# Replacements in a nanobody against nucleoid-associated protein CMJ77_07345

The target is nucleoid-associated protein CMJ77_07345 from Planctomycetales.

Target sequence: MRQAQEMGGRMQEINEQLKVKRVQGEAGGGMVRVEANGLGEILKVTIEPSLIERQELEMIEDLVPAAVNQALRNAKEAHAELMKSLTDGFELPGLDEAMAKFTGGGNITD

Starting nanobody, numbered sequentially along the chain: QVQLVESGGGSAQPGGSLRLSCAVSGSISDIISVGWFRQAPGKQRELVARIIRIFDLANYADSVKGRFTISRDNGWNTVYLQSNSLKPEDSAVYYCNVRDDTPWSPKSEDYWGQGTQVTVSS

Computed backbone of the complex, before any changes:
């Protein structure tokens, strides 16, 4: 019982840390840049003004998903890196099991 | 540049105490953990104690539980290891470690001090 409450509190603190973590993605040599947090929330999209001025709609529609997907991959990696750092060398009650469930135990990472 | 400088090492008798300190300076972004590791001749470096910042939770190797205490100042600029009830098997070079989060990157970085020798006579 108490172990479950402590793990719930620690998972909350992990989520709060991931929420403040920043990663980014880009596409088109930086013509589209995307900022995300460690929870995979997209926080900002920056589009090179020349794409807007030239009305390059199709290029924008291609580059935004590419930049977002890169940001999301980096967010997943940041999440995994934090969890690895928290378990390195010591066990936290229930965290190892939660980590195994979260990562799926497979090789889904890039 | 990040710099870690250990101090407080030296010689002790069995049952004695030493207090190790690690001064942390430089461009630290966001600390994940601070810790102490040790390495005896012919052995691999092993974790002794670590504080995980977001939990403010100390973890210890079984071999030092109840004898060693890790602590830090409020600003995370100094990390301490109070080493009590020392045994000859505690003799090693002790290294300070900081794991730092890398801004705008999914990666983290480990920083290490130069080490301080602890020798407990047999």
């Amino acid at each position: 019982m108490r172990q479950a409450q402590e793990m719930g509190g620690r998972m909350q603190e992990i989520n709060e840390q991931l929420k403040v973590k920043r990663v980014q993605g880009e596409a088109g040599g930086g013509m589209v840049r995307v900022e995300a947090n460690g929870l995979g929330e997209i926080l900002k999209v920056t589009i090179e003004p020349s794409l807007i001025e030239r009305q390059e709609l199709e290029m924008i529609e291609d580059l935004v998903p590419a930049a977002v997907n890169q940001a999301l991959r980096n967010a997943k990696e940041a999440h995994a890196e934090l969890m690895k750092s928290l378990t390195d060398g010591f066990e936290l009650p229930g965290l190892d099991e939660a980590m195994a469930k979260f990562t799926g135990g497979g090789n889904i990472t890039d | 540049q990040v710099q870690l400088v250990e101090s407080g090492g030296g010689s002790a008798q069995p049952g004695g105490s030493l207090r190790l300190s690690c001064a942390v300076s430089g461009s630290i972004s966001d600390i994940i953990s601070v810790g102490w590791f040790r390495q005896a001749p012919g052995k691999q470096r092993e974790l002794v104690a670590r504080i995980i910042r977001i939990f403010d939770l100390a973890n210890y190797a079984d071999s030092v539980k109840g004898r060693f205490t890790i602590s830090r100042d409020n600003g995370w600029n100094t990390v301490y290891l109070q080493s009590n009830s020392l045994k000859p098997e505690d003799s090693a070079v002790y290294y300070c470690n900081v794991r730092d989060d890398t801004p705008w990157s999914p990666k983290s970085e480990d920083y290490w001090g130069q080490g301080t020798q602890v020798t407990v006579s047999s």

All structures and outcomes here are computed predictions, not experimental measurements.

## Trial 1: D30E+T102W+S105L

How does D30E+T102W+S105L affect binding? The predicted effect is unfavourable. Binder position 30 loses its hydrogen bond to target Q17, while W102 and L105 keep their backbone bonds to target K21. Elsewhere, binder R99 loses its hydrogen bond to target S85, and K107 its salt bridge to target E77. These polar losses may explain the decline.

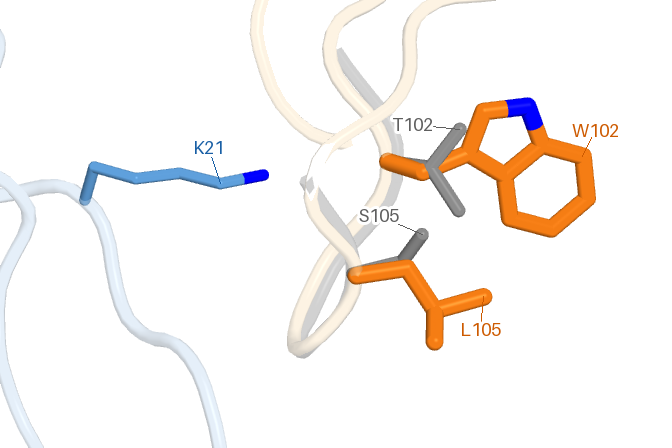
S105L and T102W beside target K21, with old side chains gray, new ones orange and target residues blue. Only one of the repeated predictions is pictured each time, with dashes for its possible hydrogen bonds; the text follows the consensus of the predictions, so the two can differ.

## Trial 2: I52L+I54L+P106T

How does I52L+I54L+P106T fare against the running best, still the starting design? It is predicted to fare worse. Binder L52 still meets target L86, but L54 trades target Q17 for E13. Binder T106 gains a hydrogen bond to target E77 and leaves A78. Losing proline's rigidity may also loosen the CDR3 loop.

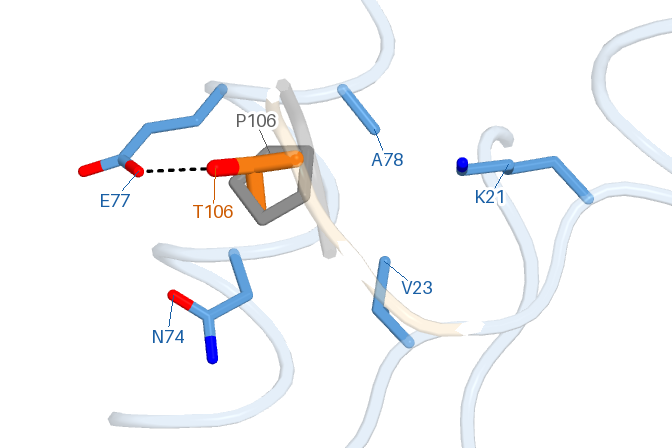
P106T near target N74, E77 and A78.

## Trial 3: F55I+W104F+S108L

Would F55I+W104F+S108L make the complex more or less stable? Less stable, by prediction. The smaller binder I55 keeps target R10 and I14 but loses E13, L86 and L92. Binder F104 preserves the tryptophan's contacts, while L108 loses hydrogen bonding to target E81. Reduced packing at 55 is one plausible cause.

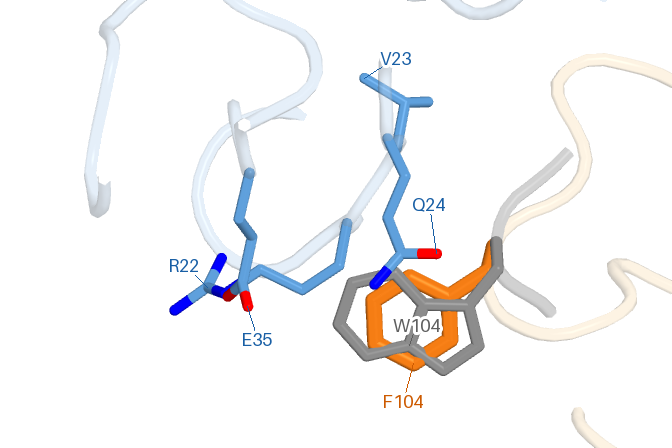
W104F against target R22, V23, Q24 and E35.

## Trial 4: R50K+T102V

Would R50K+T102V be worth keeping? Yes, predicted binding improves, and this becomes the running best. Binder K50 bonds to the target backbone at S85 and D88, but no longer L86. Binder V102 keeps the backbone bond to target K21, which needs no threonine hydroxyl. With no new contact, the gain is unexplained.

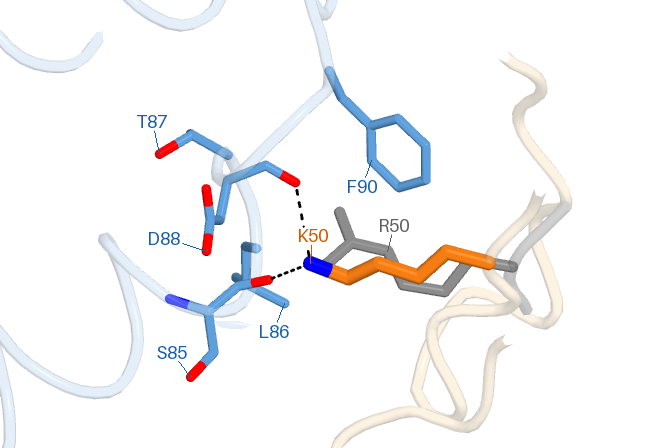
R50K beside target S85, L86, D88 and F90.

## Trial 5: N59Y+P106H+S108K

What is the effect of N59Y+P106H+S108K on binding? It is predicted to be strongly unfavourable. The variant cannot be placed reliably, so its contacts are unknown. Previously, binder N59 lay against target F90, P106 against target N74, E77 and A78, and S108 against target E81. The larger side chains may not fit there.

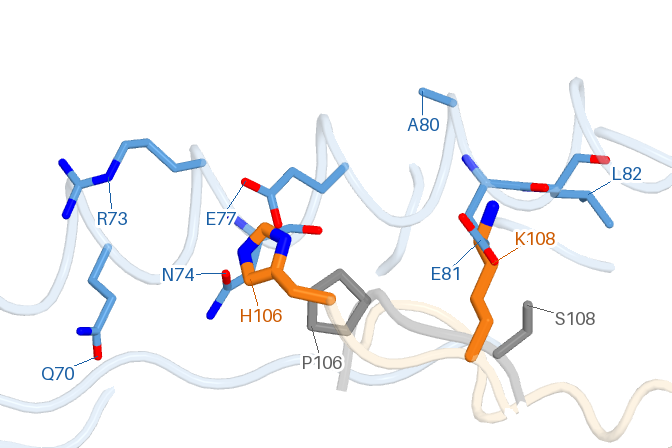
P106H and S108K laid onto the earlier design's pose, near target N74, E77 and E81.

## Trial 6: K50R+R99H+S105T

How does K50R+R99H+S105T compare with the running best? It fares better in the prediction and is carried forward. The restored binder R50 regains its bond to the backbone of target L86. Binder H99 and T105 preserve bonds to target S85 and K21 respectively, and binder I32 and L47 gain packing on target S85 and F90. No single replacement can take the credit.

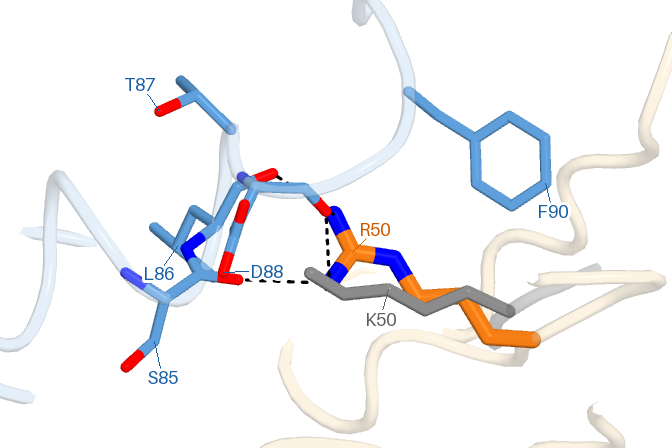
K50R beside target S85, L86, D88 and F90.

## Trial 7: L57V+N59D+S108V

With L57V+N59D+S108V, would the complex be more or less stable? It is modelled as about equally stable, so the running best stands. Binder D59 adds a hydrogen bond to the backbone of target F90 and packs against L92, while binder V108 gives up hydrogen bonding to target E81. Binder position 57 remains peripheral. Gains and losses may be small or may cancel.

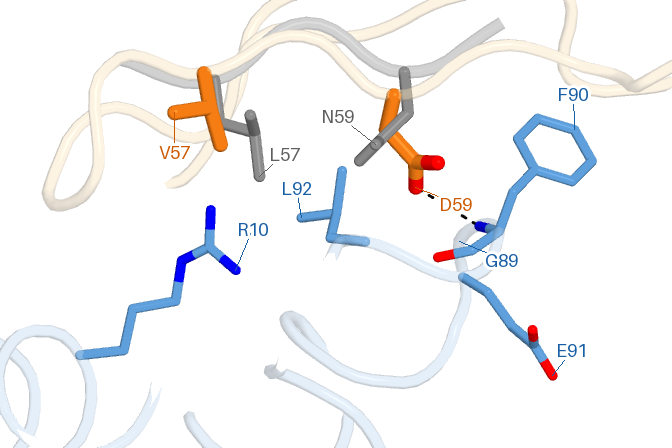
N59D and L57V near target R10, F90 and L92.

## Trial 8: L57Y+D101K+K107H

Is L57Y+D101K+K107H worth adopting? No, predicted binding declines sharply, and no reliable arrangement of the complex emerges. In the running best, binder L57 and K107 only graze the target, whereas D101 forms a salt bridge with target K21. Reversing that charge would put lysine beside lysine, a likely but unisolated cause.

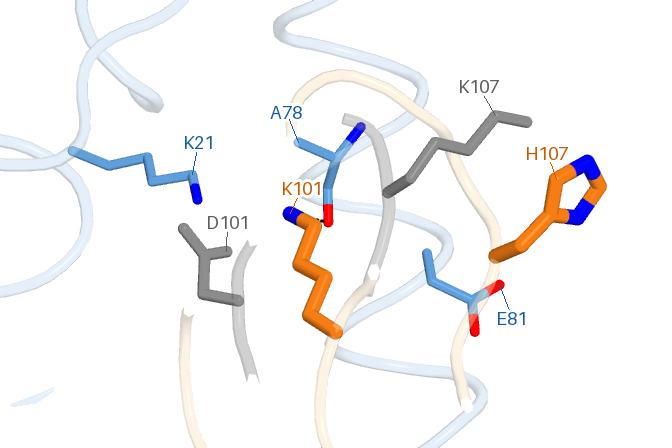
D101K and K107H near target K21, A78 and E81.

## Trial 9: L57W+W104K+K107Y

What does L57W+W104K+K107Y do to binding? Predicted binding suffers. Binder W57 gains packing on target R10, and Y107 a hydrogen bond to target E77. However, binder K104 loses the backbone pairing with target R22 and the packing across R22, Q24 and E35. A flexible lysine probably covers these strands less well than a flat ring.

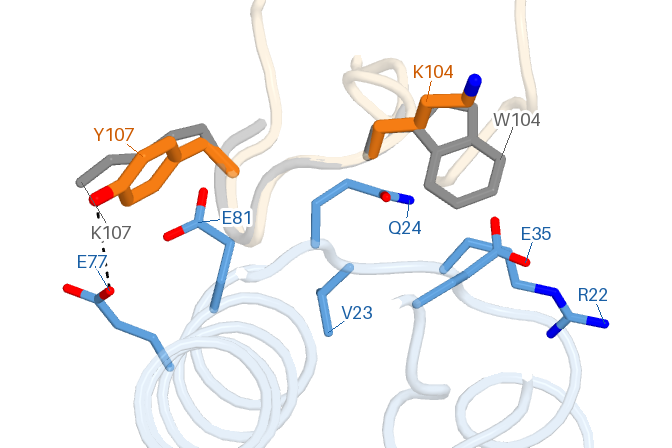
W104K and K107Y near target R22, Q24, E35 and E77.

## Trial 10: L57V+N59D

How does L57V+N59D fare beside the running best? About equally, by prediction, and it is not kept. Binder D59 again bonds to the backbone of target F90, while binder R50 loses its bond to target D88, perhaps an even trade. Trial 7 differs only by S108V, so that replacement appears to cost little.

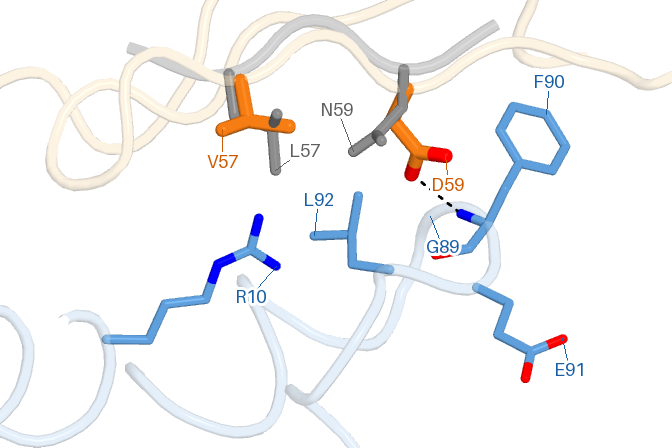
N59D and L57V beside target R10, F90 and L92.

## Trial 11: N59D+D100A+E109I

Would N59D+D100A+E109I leave the complex more or less stable? More stable, as computed, and it becomes the running best. Binder D59 engages target F90 and L92 as in trial 10. Binder positions 100 and 109 have no steady target contact before or after, so contacts do not explain the gain. Removing their charges might favour the bound shape of CDR3.

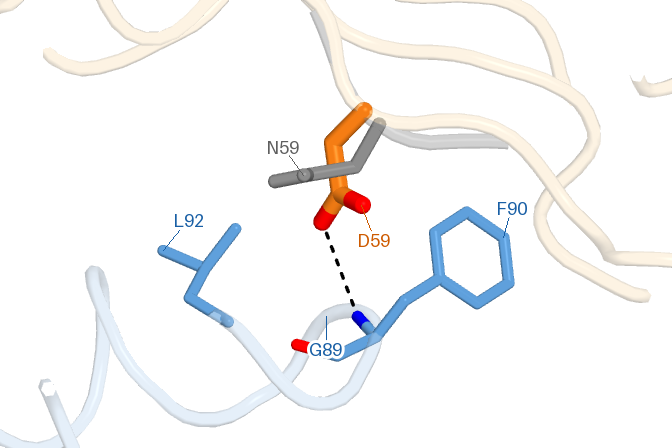
N59D beside target G89, F90 and L92.

## Trial 12: I54W+L57Y+P106S

Would I54W+L57Y+P106S be worth retaining? No, predicted binding declines. Binder W54 gains target L82 but loses I14 and L86, and binder F55 also leaves L86, suggesting a poorer fit on this hydrophobic patch. Binder Y57 adds packing on target R10, and S106 a hydrogen bond to target E77, evidently without making up the difference.

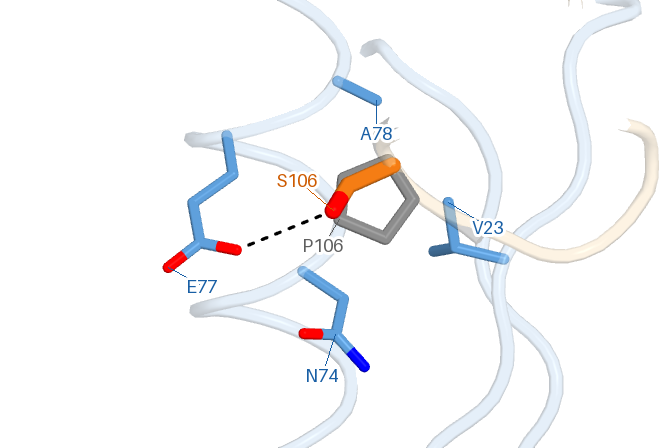
P106S near target V23, N74, E77 and A78.

## Trial 13: K107R+S108G

How does K107R+S108G influence binding? The computed effect is strongly unfavourable, with no dependable placement on the target. Beforehand, binder K107 only brushes the target, while S108 hydrogen-bonds to target E81. Valine loses that bonding at little cost, so glycine's flexibility or the new arginine is a likelier cause.

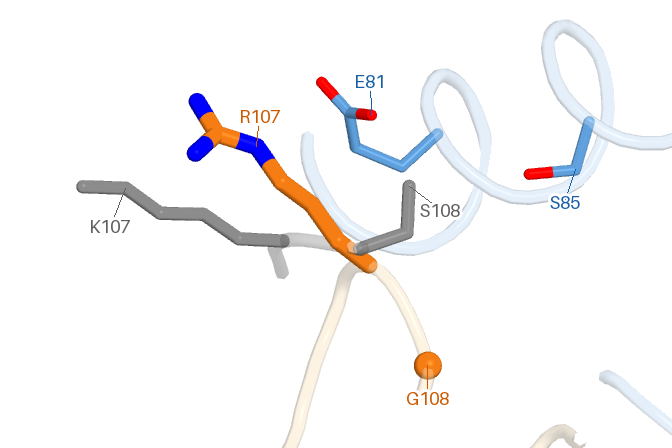
K107R and S108G near target E81 and S85.

## Trial 14: R50A+P103Y+W104Y

How does R50A+P103Y+W104Y fare relative to the running best? It is predicted to fare worse. Binder A50 touches target F90 but cannot make arginine's bonds to the target backbone at S85 and L86. Binder Y104 keeps its packing but loses backbone pairing with target R22, and binder Y103 finds no steady partner. The lost hydrogen bonds may be responsible.

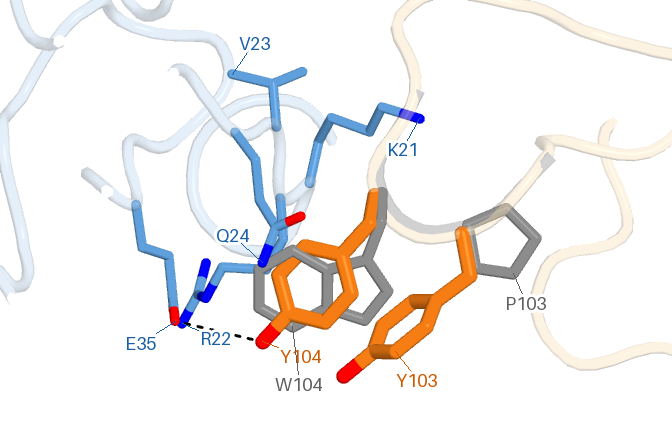
W104Y and P103Y near target K21, R22, Q24 and E35.

## Trial 15: L57V+S108V

Would L57V+S108V raise or lower the stability of the complex? Predicted stability is about the same, and the running best stays. Binder V57 draws back from target L92, and V108 loses hydrogen bonding to target E81. Neither contact appears essential.

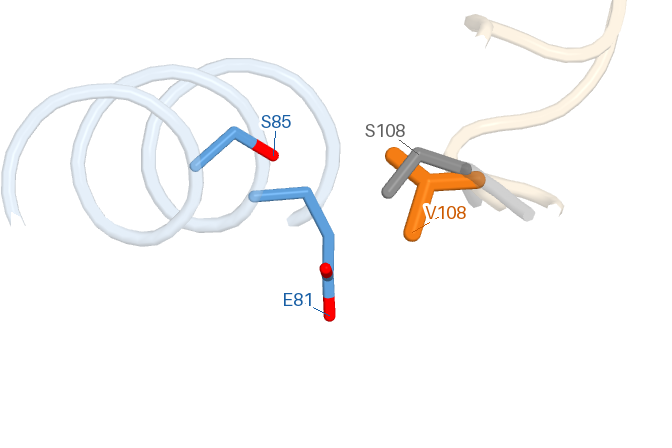
S108V beside target E81 and S85.

## Trial 16: D59N+H99R+I109Y

Is D59N+H99R+I109Y worth keeping? No, modelled binding declines. Binder N59 loses the bond to target F90's backbone and the packing on L92, although binder R99 gains a salt bridge with target D88. Binder position 109 still lacks steady contact. The losses at 59 or a change within CDR3 may outweigh the new charge pair.

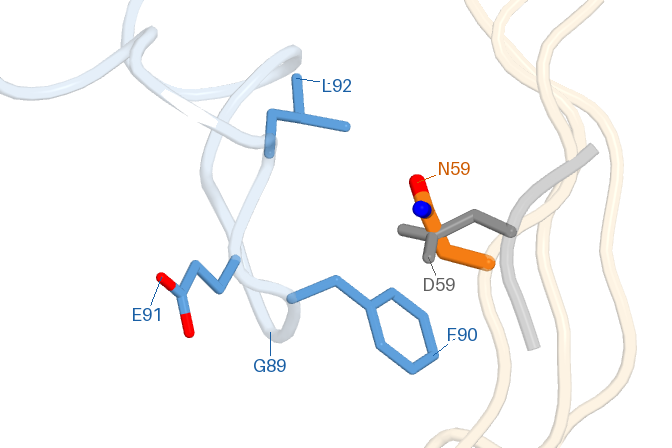
D59N beside target G89, F90, E91 and L92.

## Trial 17: L57V+D101E

What effect does L57V+D101E have on binding? The predicted effect is neutral, leaving the running best in place. Binder E101 loses the salt bridge with target K21 but still packs there and adds a hydrogen bond to target Q17, which may compensate. Binder V57 again retreats from target L92.

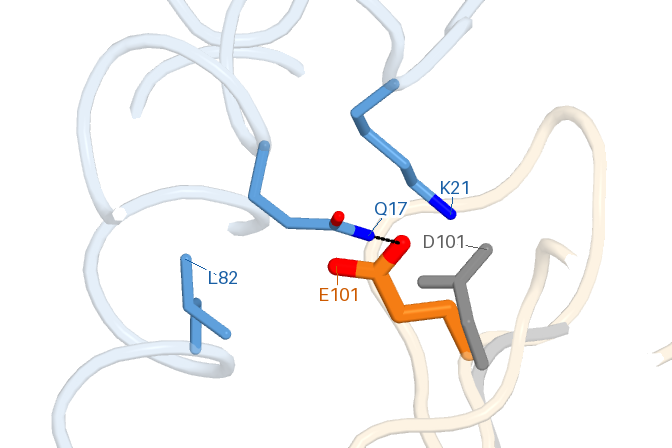
D101E near target Q17, K21 and L82.

## The overall best

The best design comes from trial 11 and carries N59D+R99H+D100A+T102V+S105T+E109I. It is predicted to bind far better than the start, with a confidently modelled interface.

Final sequence: QVQLVESGGGSAQPGGSLRLSCAVSGSISDIISVGWFRQAPGKQRELVARIIRIFDLADYADSVKGRFTISRDNGWNTVYLQSNSLKPEDSAVYYCNVHADVPWTPKSIDYWGQGTQVTVSS

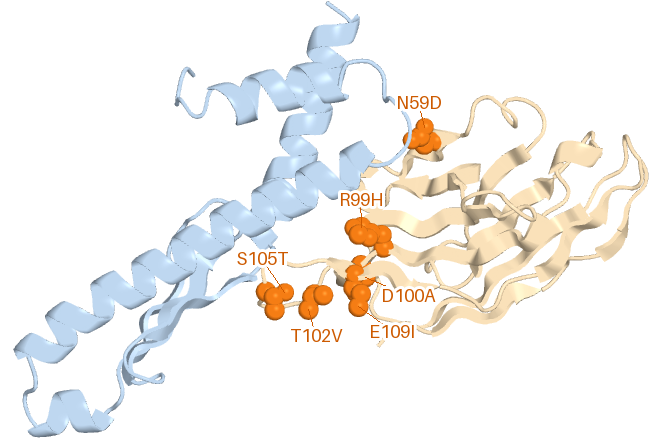
The final complex, with the target pale blue, the binder pale orange and side chains that differ from the start as orange spheres.

## What this target wants from a binder

Because replacements come in groups, these preferences are inferences. In the binder's CDR2, the predictions favour hydrophobic I54 and F55 against target helix residues I14 and L86. They also favour a long hydrogen-bond donor at 50, arginine or lysine, reaching the target backbone around S85. Binder L47, D59 and A61 surround target F90, though D59 improves the prediction only alongside A100 and I109.

In CDR3, the predictions favour an acidic residue at 101 beside target K21, with the backbones of binder V102 and T105 bonding to the same lysine. They favour tryptophan at 104 across target R22, Q24 and E35, and proline at 106 against target N74, E77 and A78. Binder H99 supplies a hydrogen bond to target S85, and valine is tolerated at binder positions 57 and 108.

The predictions disfavour combinations that reverse the binder's charge at 101, replace W104 or P106, enlarge I54, shrink F55, cut R50 to alanine, or put glycine or lysine at 108.